A proline, its ring closed back onto its own backbone, sat in a loop at the site studied here. It belonged to the target, a DUF600 family protein from Pseudomonadota, which was paired with a 67-residue minibinder. All structures were computed, and every effect described came from a model's assessment of the interface rather than a measurement.

Target sequence: MSENLELMGNIARAIVNSGKMQGVEWVEISIVVTVDESGEASEIFGYAYDEKGNYTAVAPKLREIEQPVAAYREWLRQDGDKGFRKILFQFNRVSRKVNADFEYENLGRWQVTPKNVDDIIEQLRPNLGE

Starting binder: MEDKLLKRYYLKDENGKKYILELWRMADGESEQYKFIPGDKIVFVSFNIDELLEGFPKLKLEKEEVF

Co-folded model of the target and the binder:
Amino acid sequence: MSENLELMGNIARAIVNSGKMQGVEWVEISIVVTVDESGEASEIFGYAYDEKGNYTAVAPKLREIEQPVAAYREWLRQDGDKGFRKILFQFNRVSRKVNADFEYENLGRWQVTPKNVDDIIEQLRPNLGE
Amino acid sequence: MEDKLLKRYYLKDENGKKYILELWRMADGESEQYKFIPGDKIVFVSFNIDELLEGFPKLKLEKEEVF
């Protein structure tokens, strides 16, 4: 397994083991984490999607997710990456597939507002099935 | 220990659409979480409400319940 996939796997494992995810029925999840310029996590939100496509709004605790996210960010920076300000991390717990999308400048990317929330829920829906 | 509802805010935008925002104390006793409910379902949960409020600066508070 590549180091990239190992680091992403550590993020997925932290999400699966998060206390806020216990009791939630889900197959796929999207988590958005915002970090400052030094890499300290400042915000997290997301949506868990069940087998029937129903969503549940979730917010894992930052301290449960922060370390593996920071490790992944720093690993990317060692290869010349300037360091993301937001990461969209997606995981399917049945297929074990992961995806990450990075934002470096537009801190409004994926921001939830009262006007766009229905659109964001659908925009963030993973498609990581087999 | 269970999560505890602390406050419920009844909000209205400039077009008359109504929203519920709830503040909860988490079971750990140390953190608070906001739940945003524009209808019958929680559609956003966060430990920080600032981004949501920045996207909707003209919400008017109609009623607050304290529990």
């Amino acid at each position: 397994m590549s180091e990239n996939l190992e680091l992403m796997g550590n993020i997925a494992r932290a999400i699966v083991n998060s206390g806020k995810m216990q009791g939630v029925e889900w197959v796929e999840i999207s988590i958005v984490v915002t970090v400052d310029e030094s890499g300290e996590a400042s915000e997290i939100f997301g949506y868990a999607y069940d087998e029937k496509g129903n969503y549940t709004a979730v917010a894992p605790k930052l301290r449960e997710i922060e370390q593996p996210v920071a490790a992944y960010r720093e690993w990317l920076r060692q290869d010349g990456d300037k360091g993301f300000r937001k990461i969209l991390f997606q995981f399917n717990r049945v297929s074990r597939k992961v995806n990450a999308d990075f934002e470096y400048e537009n801190l409004g990317r994926w921001q939830v507002t009262p006007k766009n929330v229905d659109d964001i829920i659908e925009q963030l829906r993973p498609n990581l099935g087999e | 220990m269970e999560d505890k509802l602390l406050k419920r805010y009844y909000l209205k935008d400039e077009n008359g659409k109504k929203y519920i925002l709830e503040l909860w104390r988490m079971a750990d006793g140390e953190s608070e979480q906001y739940k945003f409910i524009p209808g019958d379902k929680i559609v956003f949960v966060s430990f920080n409400i600032d981004e949501l409020l920045e996207g909707f600066p003209k919400l008017k508070l109609e009623k607050e319940e304290v529990f």

## Lys41 and Leu52

The first mutant changed the binder's lysine 41 to methionine and leucine 52 to valine, and its predicted affinity decreased. One swap removed a charge from the fourth strand, and the other shortened a side chain in the helix. Neither design could be placed reliably on the target, so no contact explained the loss. The starting binder remained the running best.

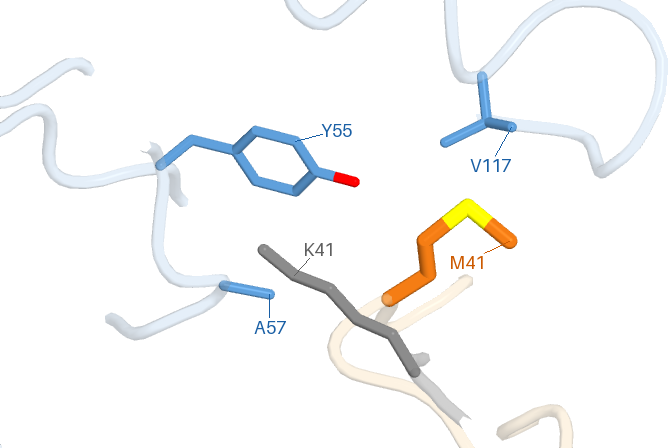
Lysine 41 (gray) to methionine (orange), with the old binder laid onto the new pose and target Tyr55, Ala57 and Val117 in blue. Only one of the repeated predictions is pictured each time, with dashes for its possible hydrogen bonds; the text counts only contacts that most of the models share.

## Asp28

Modeled next was aspartate 28 to histidine, which appeared to impair binding. A binder loop traded a small acid for a mostly neutral ring. The charge may have mattered, but the position of the binder was uncertain both before and after. The swap was dropped.

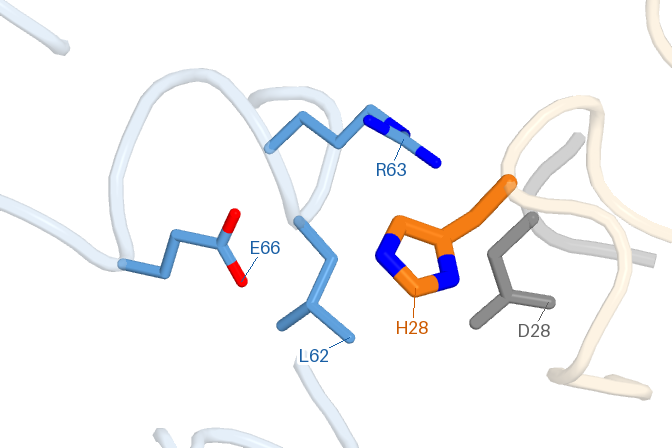
Aspartate 28 to histidine, with the old binder laid onto the new pose, near target Leu62, Arg63 and Glu66.

## Phe56

Phenylalanine 56 to tyrosine was expected to come out ahead of the running best if tested. The binder now took a well-defined position, with this loop residue resting against target Pro114 and Lys115. Aromatic rings pair well with proline, and the added hydroxyl may have suited a partly exposed spot, though there was no dependable earlier structure for comparison. Tyr56 was carried forward.

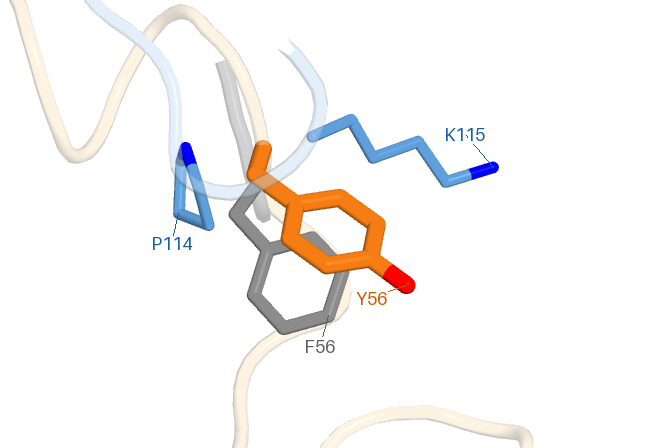
Phenylalanine 56 to tyrosine, with target Pro114 and Lys115.

## Ile42

Isoleucine 42 to tyrosine, compared with the running best, was predicted to reduce affinity sharply. Ile42, on the binder's fourth strand, had only grazed target Tyr55 and Ala57, yet the mutant had no reliable placement. The large ring perhaps disturbed the seating of the strand, so a light contact was no promise of spare room.

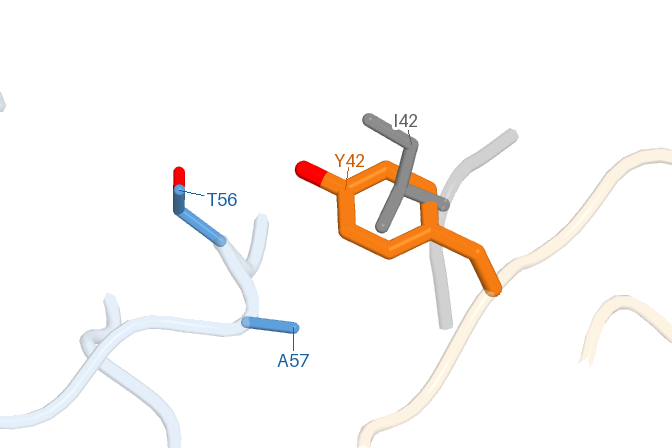
Isoleucine 42 to tyrosine, with target Thr56 and Ala57.

## Phe44 and Tyr56

With phenylalanine 44 to methionine and tyrosine 56 to methionine, computed affinity fell steeply. Binder Phe44, on the fourth strand, had lain against target Phe45 and Val112, and binder Tyr56 against target Pro114 and Lys115. With flexible chains replacing both flat rings, the model no longer settled on a complex. The loss could not be divided between the swaps, and neither was kept.

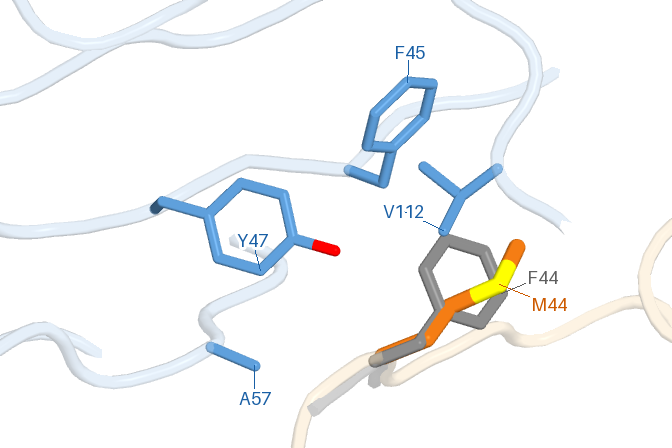
Phenylalanine 44 to methionine, with target Phe45, Tyr47, Ala57 and Val112.

## Lys41

Here the modeled swap was lysine 41 to leucine, and it appeared to impair binding severely. The binder's lysine had leaned on target Tyr55 and hydrogen-bonded to that residue's backbone. Leucine offered hydrocarbon for packing but no side-chain donor, a plausible reason why the docking became uncertain. Lys41 stayed.

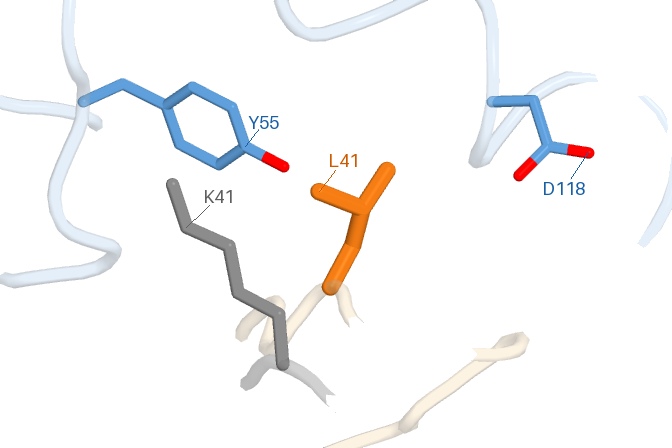
Lysine 41 to leucine, with target Tyr55 and Asp118.

## Phe44

In a test, phenylalanine 44 to leucine would have been expected to finish behind the running best. The leucine still reached target Phe45 and Val112, the same partners as before. A smaller, nonaromatic side chain probably covered this hydrophobic patch less fully, so the binder kept its phenylalanine.

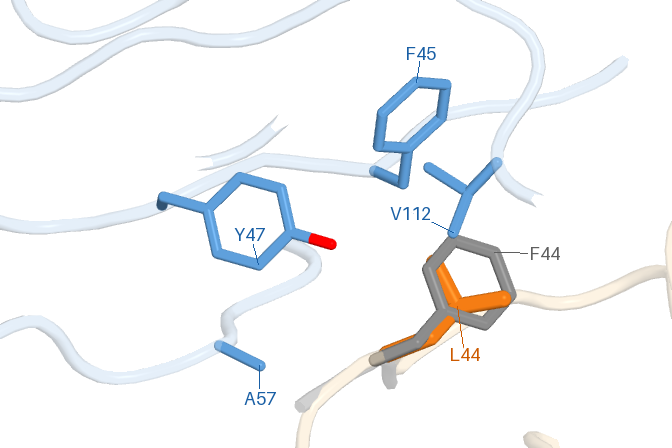
Phenylalanine 44 to leucine, with target Phe45, Tyr47, Ala57 and Val112.

## Tyr56

Tyrosine 56 to glutamine was predicted to lower affinity relative to the running best. The binder's ring had covered target Pro114 and Lys115, and without it the complex was poorly defined. Glutamine was polar but lacked a ring, while the original phenylalanine had a ring but no polar group. Tyrosine outranked both, suggesting that the combination mattered.

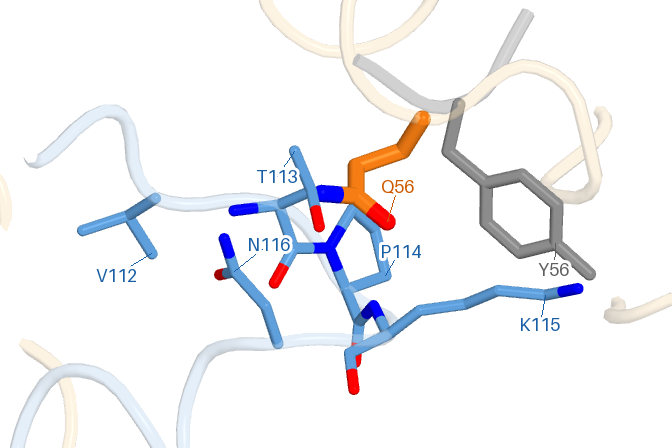
Tyrosine 56 to glutamine, overlaid on the earlier pose, with target residues Val112 through Asn116.

## Lys41 and Gly55

The mutant combining lysine 41 to leucine with glycine 55 to glutamine showed a large drop in predicted affinity. Gly55, in the binder's helix, had just brushed target Gln111 and Thr113, and the new contacts could not be read with confidence. Giving up the lysine's hold on target Tyr55 had already been very costly alone. Glutamine failed to rescue that loss, but its own effect remained unknown.

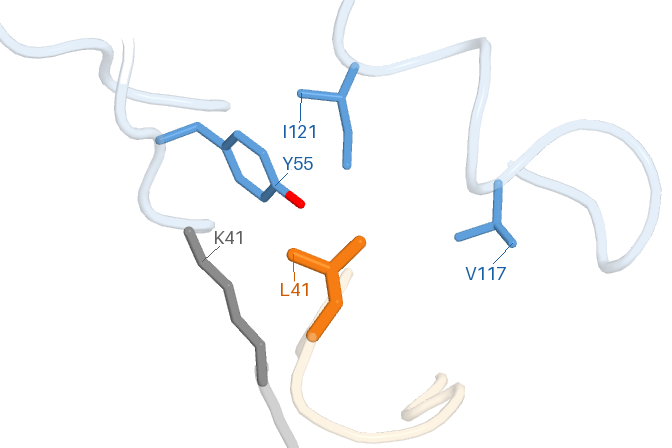
Lysine 41 to leucine, with target Tyr55, Val117 and Ile121.

## Val43

When valine 43 to methionine was modeled, it appeared to weaken binding. Binder Val43 had made a backbone hydrogen bond to target Tyr47 while its side chain met target Val117. Methionine had the same backbone groups, yet gave no trustworthy arrangement. Valine's short, branched shape favors strands and may have held the backbone in line for that bond, and the running best retained it.

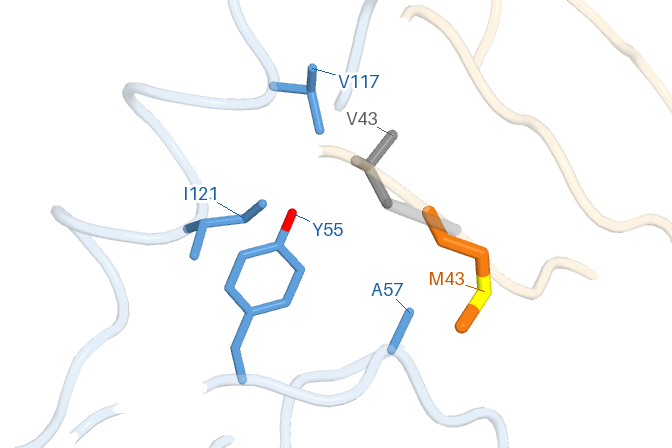
Valine 43 to methionine, overlaid on the earlier pose, with target Tyr55, Ala57, Val117 and Ile121.

## Asp28 revisited

Aspartate 28 to tyrosine was expected to land far behind the running best. The binder's aspartate had formed salt bridges with target Lys61 and Arg63, which a neutral ring could not replace, and the mutant's placement was unresolved. Together with the earlier histidine, this suggested that the basic patch called for a negative charge.

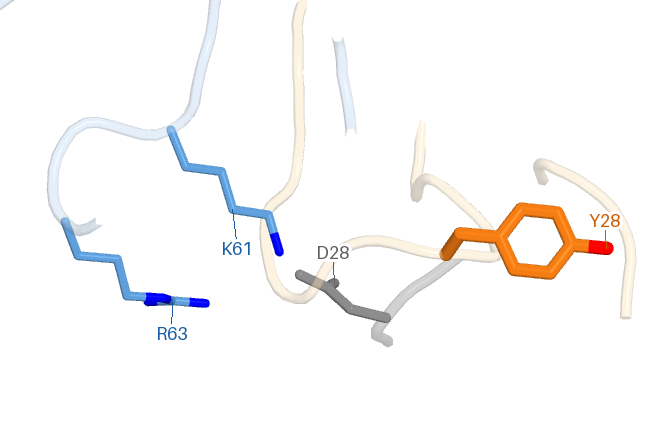
Aspartate 28 to tyrosine, overlaid on the earlier pose, with target Lys61 and Arg63.

## Lys41 and Val45

Lysine 41 to glutamate with valine 45 to threonine was predicted to reduce affinity greatly against the running best. The first swap reversed a charge and removed the donor facing the backbone of target Tyr55. The second put a hydroxyl where binder Val45, farther along the same strand, had nestled against target Ala57 and Ala59. No dependable complex emerged, and either swap could have been responsible.

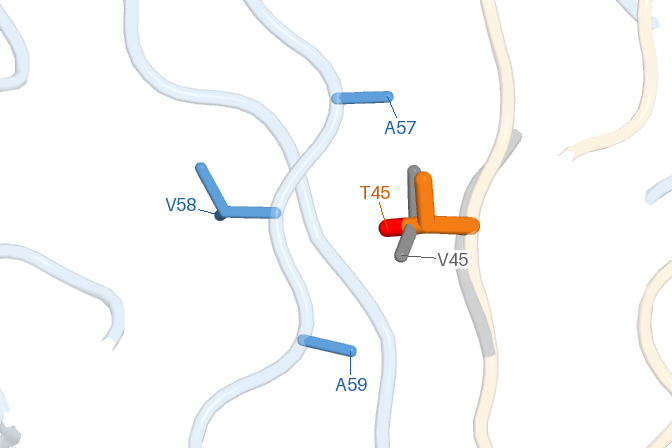
Valine 45 to threonine, overlaid on the earlier pose, with target Ala57, Val58 and Ala59.

## Phe44 revisited

Predicted affinity decreased sharply for phenylalanine 44 to alanine. Only a methyl group remained where the binder's ring had met target Phe45 and Val112, and the model could no longer position the binder with confidence. Leucine had kept those contacts at a smaller cost, so hydrophobic bulk seemed to be the basic need, with an aromatic ring preferred.

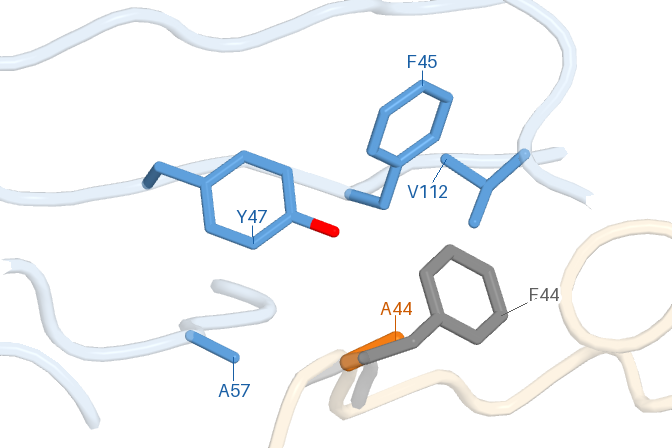
Phenylalanine 44 to alanine, overlaid on the earlier pose, with target Phe45, Tyr47, Ala57 and Val112.

## Lys41 revisited

The model was then given lysine 41 to tyrosine, which appeared to damage binding badly. A ring might in principle have stacked on target Tyr55, but no clear binding mode resulted. Every mutant that replaced binder Lys41 had fallen behind. The likely explanation was that a slender chain tipped with an amine could both lie along the target's ring and reach its backbone.

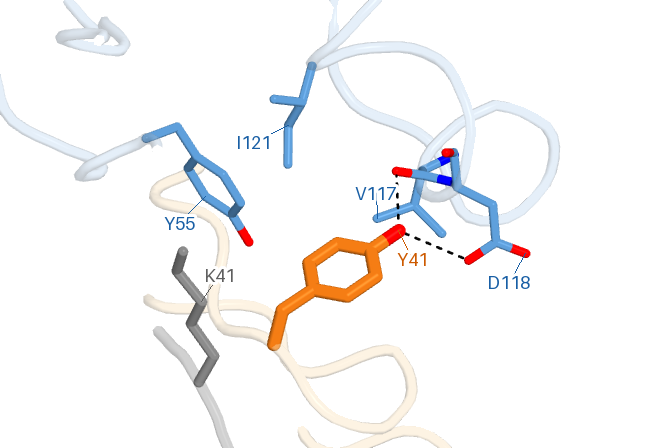
Lysine 41 to tyrosine, with target Tyr55, Val117, Asp118 and Ile121.

## Met26

Methionine 26 to leucine was expected to come out far ahead of the running best. The methionine, in a binder loop, had only skimmed target Lys20, and leucine added an equally faint touch on target Lys61. Elsewhere, binder Phe47 gained packing against target Pro60.

The direct contacts hardly accounted for so large a gain. The less flexible leucine may have steadied the binder and helped another part of its surface settle onto the target. Leu26 joined Tyr56 in the running best.

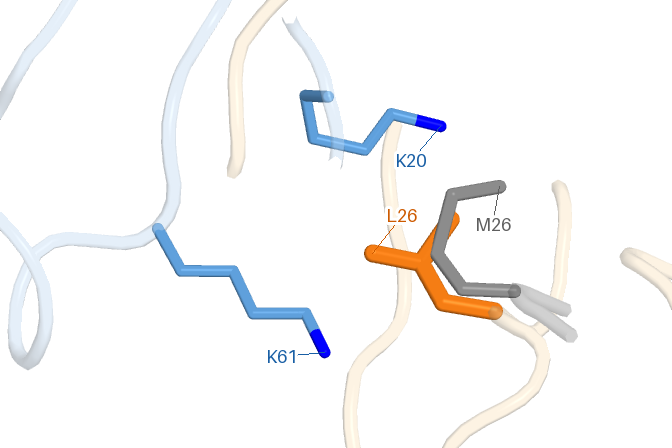
Methionine 26 to leucine, with target Lys20 and Lys61.

## Pro38 and Val45

Proline 38 to valine with valine 45 to glutamate was predicted to enhance affinity over the running best. Binder Glu45 kept valine's contacts with target Ala57 and Ala59 and extended them to Val58. It also formed a salt bridge with target Lys20 and a hydrogen bond to the backbone of target Ala59. That lysine gained a hydrogen bond from binder Gln33 and lost its salt bridge with binder Asp3.

Glutamate seemed to fit because its stem could cover small hydrophobic residues while its tip reached polar partners. Position 38, on the binder's third strand, made no lasting target contact in either form, but valine could have made the strand more regular. Neither swap could take sole credit, and both were carried forward.

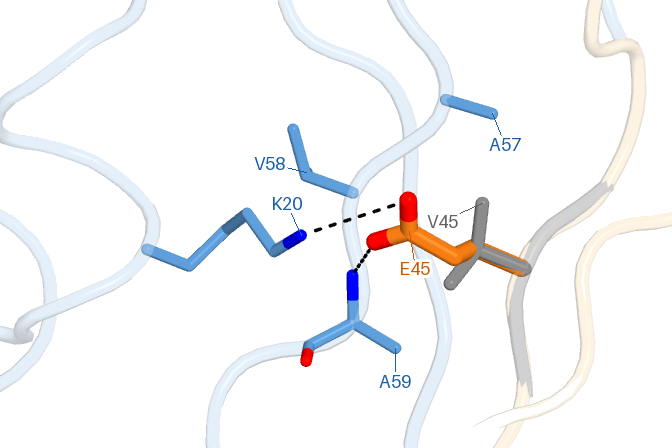
Valine 45 to glutamate, with target Lys20, Ala57, Val58 and Ala59.

## Glu45 and Leu59

For glutamate 45 to leucine with leucine 59 to arginine, computed affinity decreased greatly. Binder Leu45 still lay on target Ala57 and Val58 but lost the salt bridge to Lys20 and the contacts with Ala59. Binder Gln33 lost its hydrogen bonds to target Lys20 and Ala59, and binder Asn48 stopped packing against target Glu43. In a binder loop, Arg59 gave up leucine's marginal contact with target Pro114.

The broken polar network was a likely cause, although the arginine may have contributed. Both swaps were discarded.

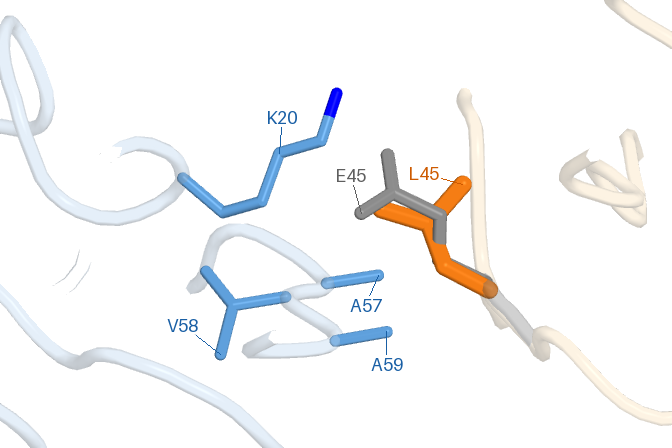
Glutamate 45 to leucine, with target Lys20, Ala57, Val58 and Ala59.

## What the target wanted

The best design overall carried methionine 26 to leucine, proline 38 to valine, valine 45 to glutamate and phenylalanine 56 to tyrosine. It was predicted to bind far better than the start, and its interface was modeled with confidence.

Final binder: MEDKLLKRYYLKDENGKKYILELWRLADGESEQYKFIVGDKIVFESFNIDELLEGYPKLKLEKEEVF

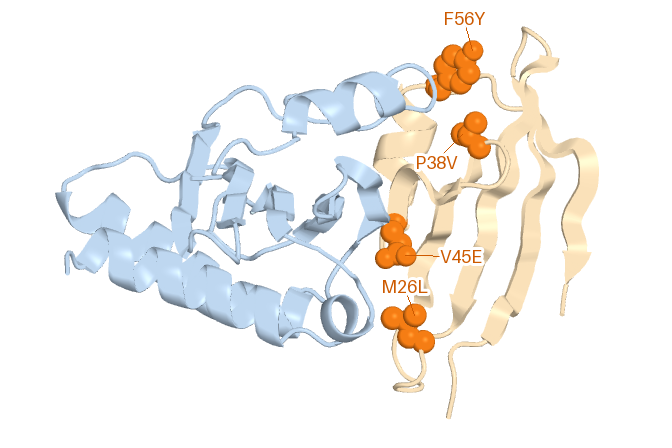
The whole final complex, with the target pale blue, the binder pale orange and the side chains that differ from the start as orange spheres.

The predictions favored a binder whose fourth strand carried the core of the interface. Along it, they preferred lysine at 41 to pack and hydrogen-bond with target Tyr55, and a compact valine at 43 beside target Tyr47 and Val117. Position 44 did best with an aromatic ring against target Phe45 and Val112. Glutamate at 45, seen only together with valine at 38, joined binder Gln33 in engaging target Lys20 and the backbone of target Ala59.

To one side, the favored design set an acid at 28 against target Lys61 and Arg63, with leucine at 26 and binder Phe47 lying over target Pro60. To the other, it gathered binder Tyr19, Phe36, Leu52 and Tyr56 around target Pro114, with tyrosine the best residue tried at 56.

The predictions weighed against replacing binder Lys41, removing the charge at 28, shrinking the side chain at 44 or losing the ring at 56. They also disfavored the larger residues tried at 42 and 43 and, with less certainty because of the accompanying swap, a leucine in place of the acid at 45.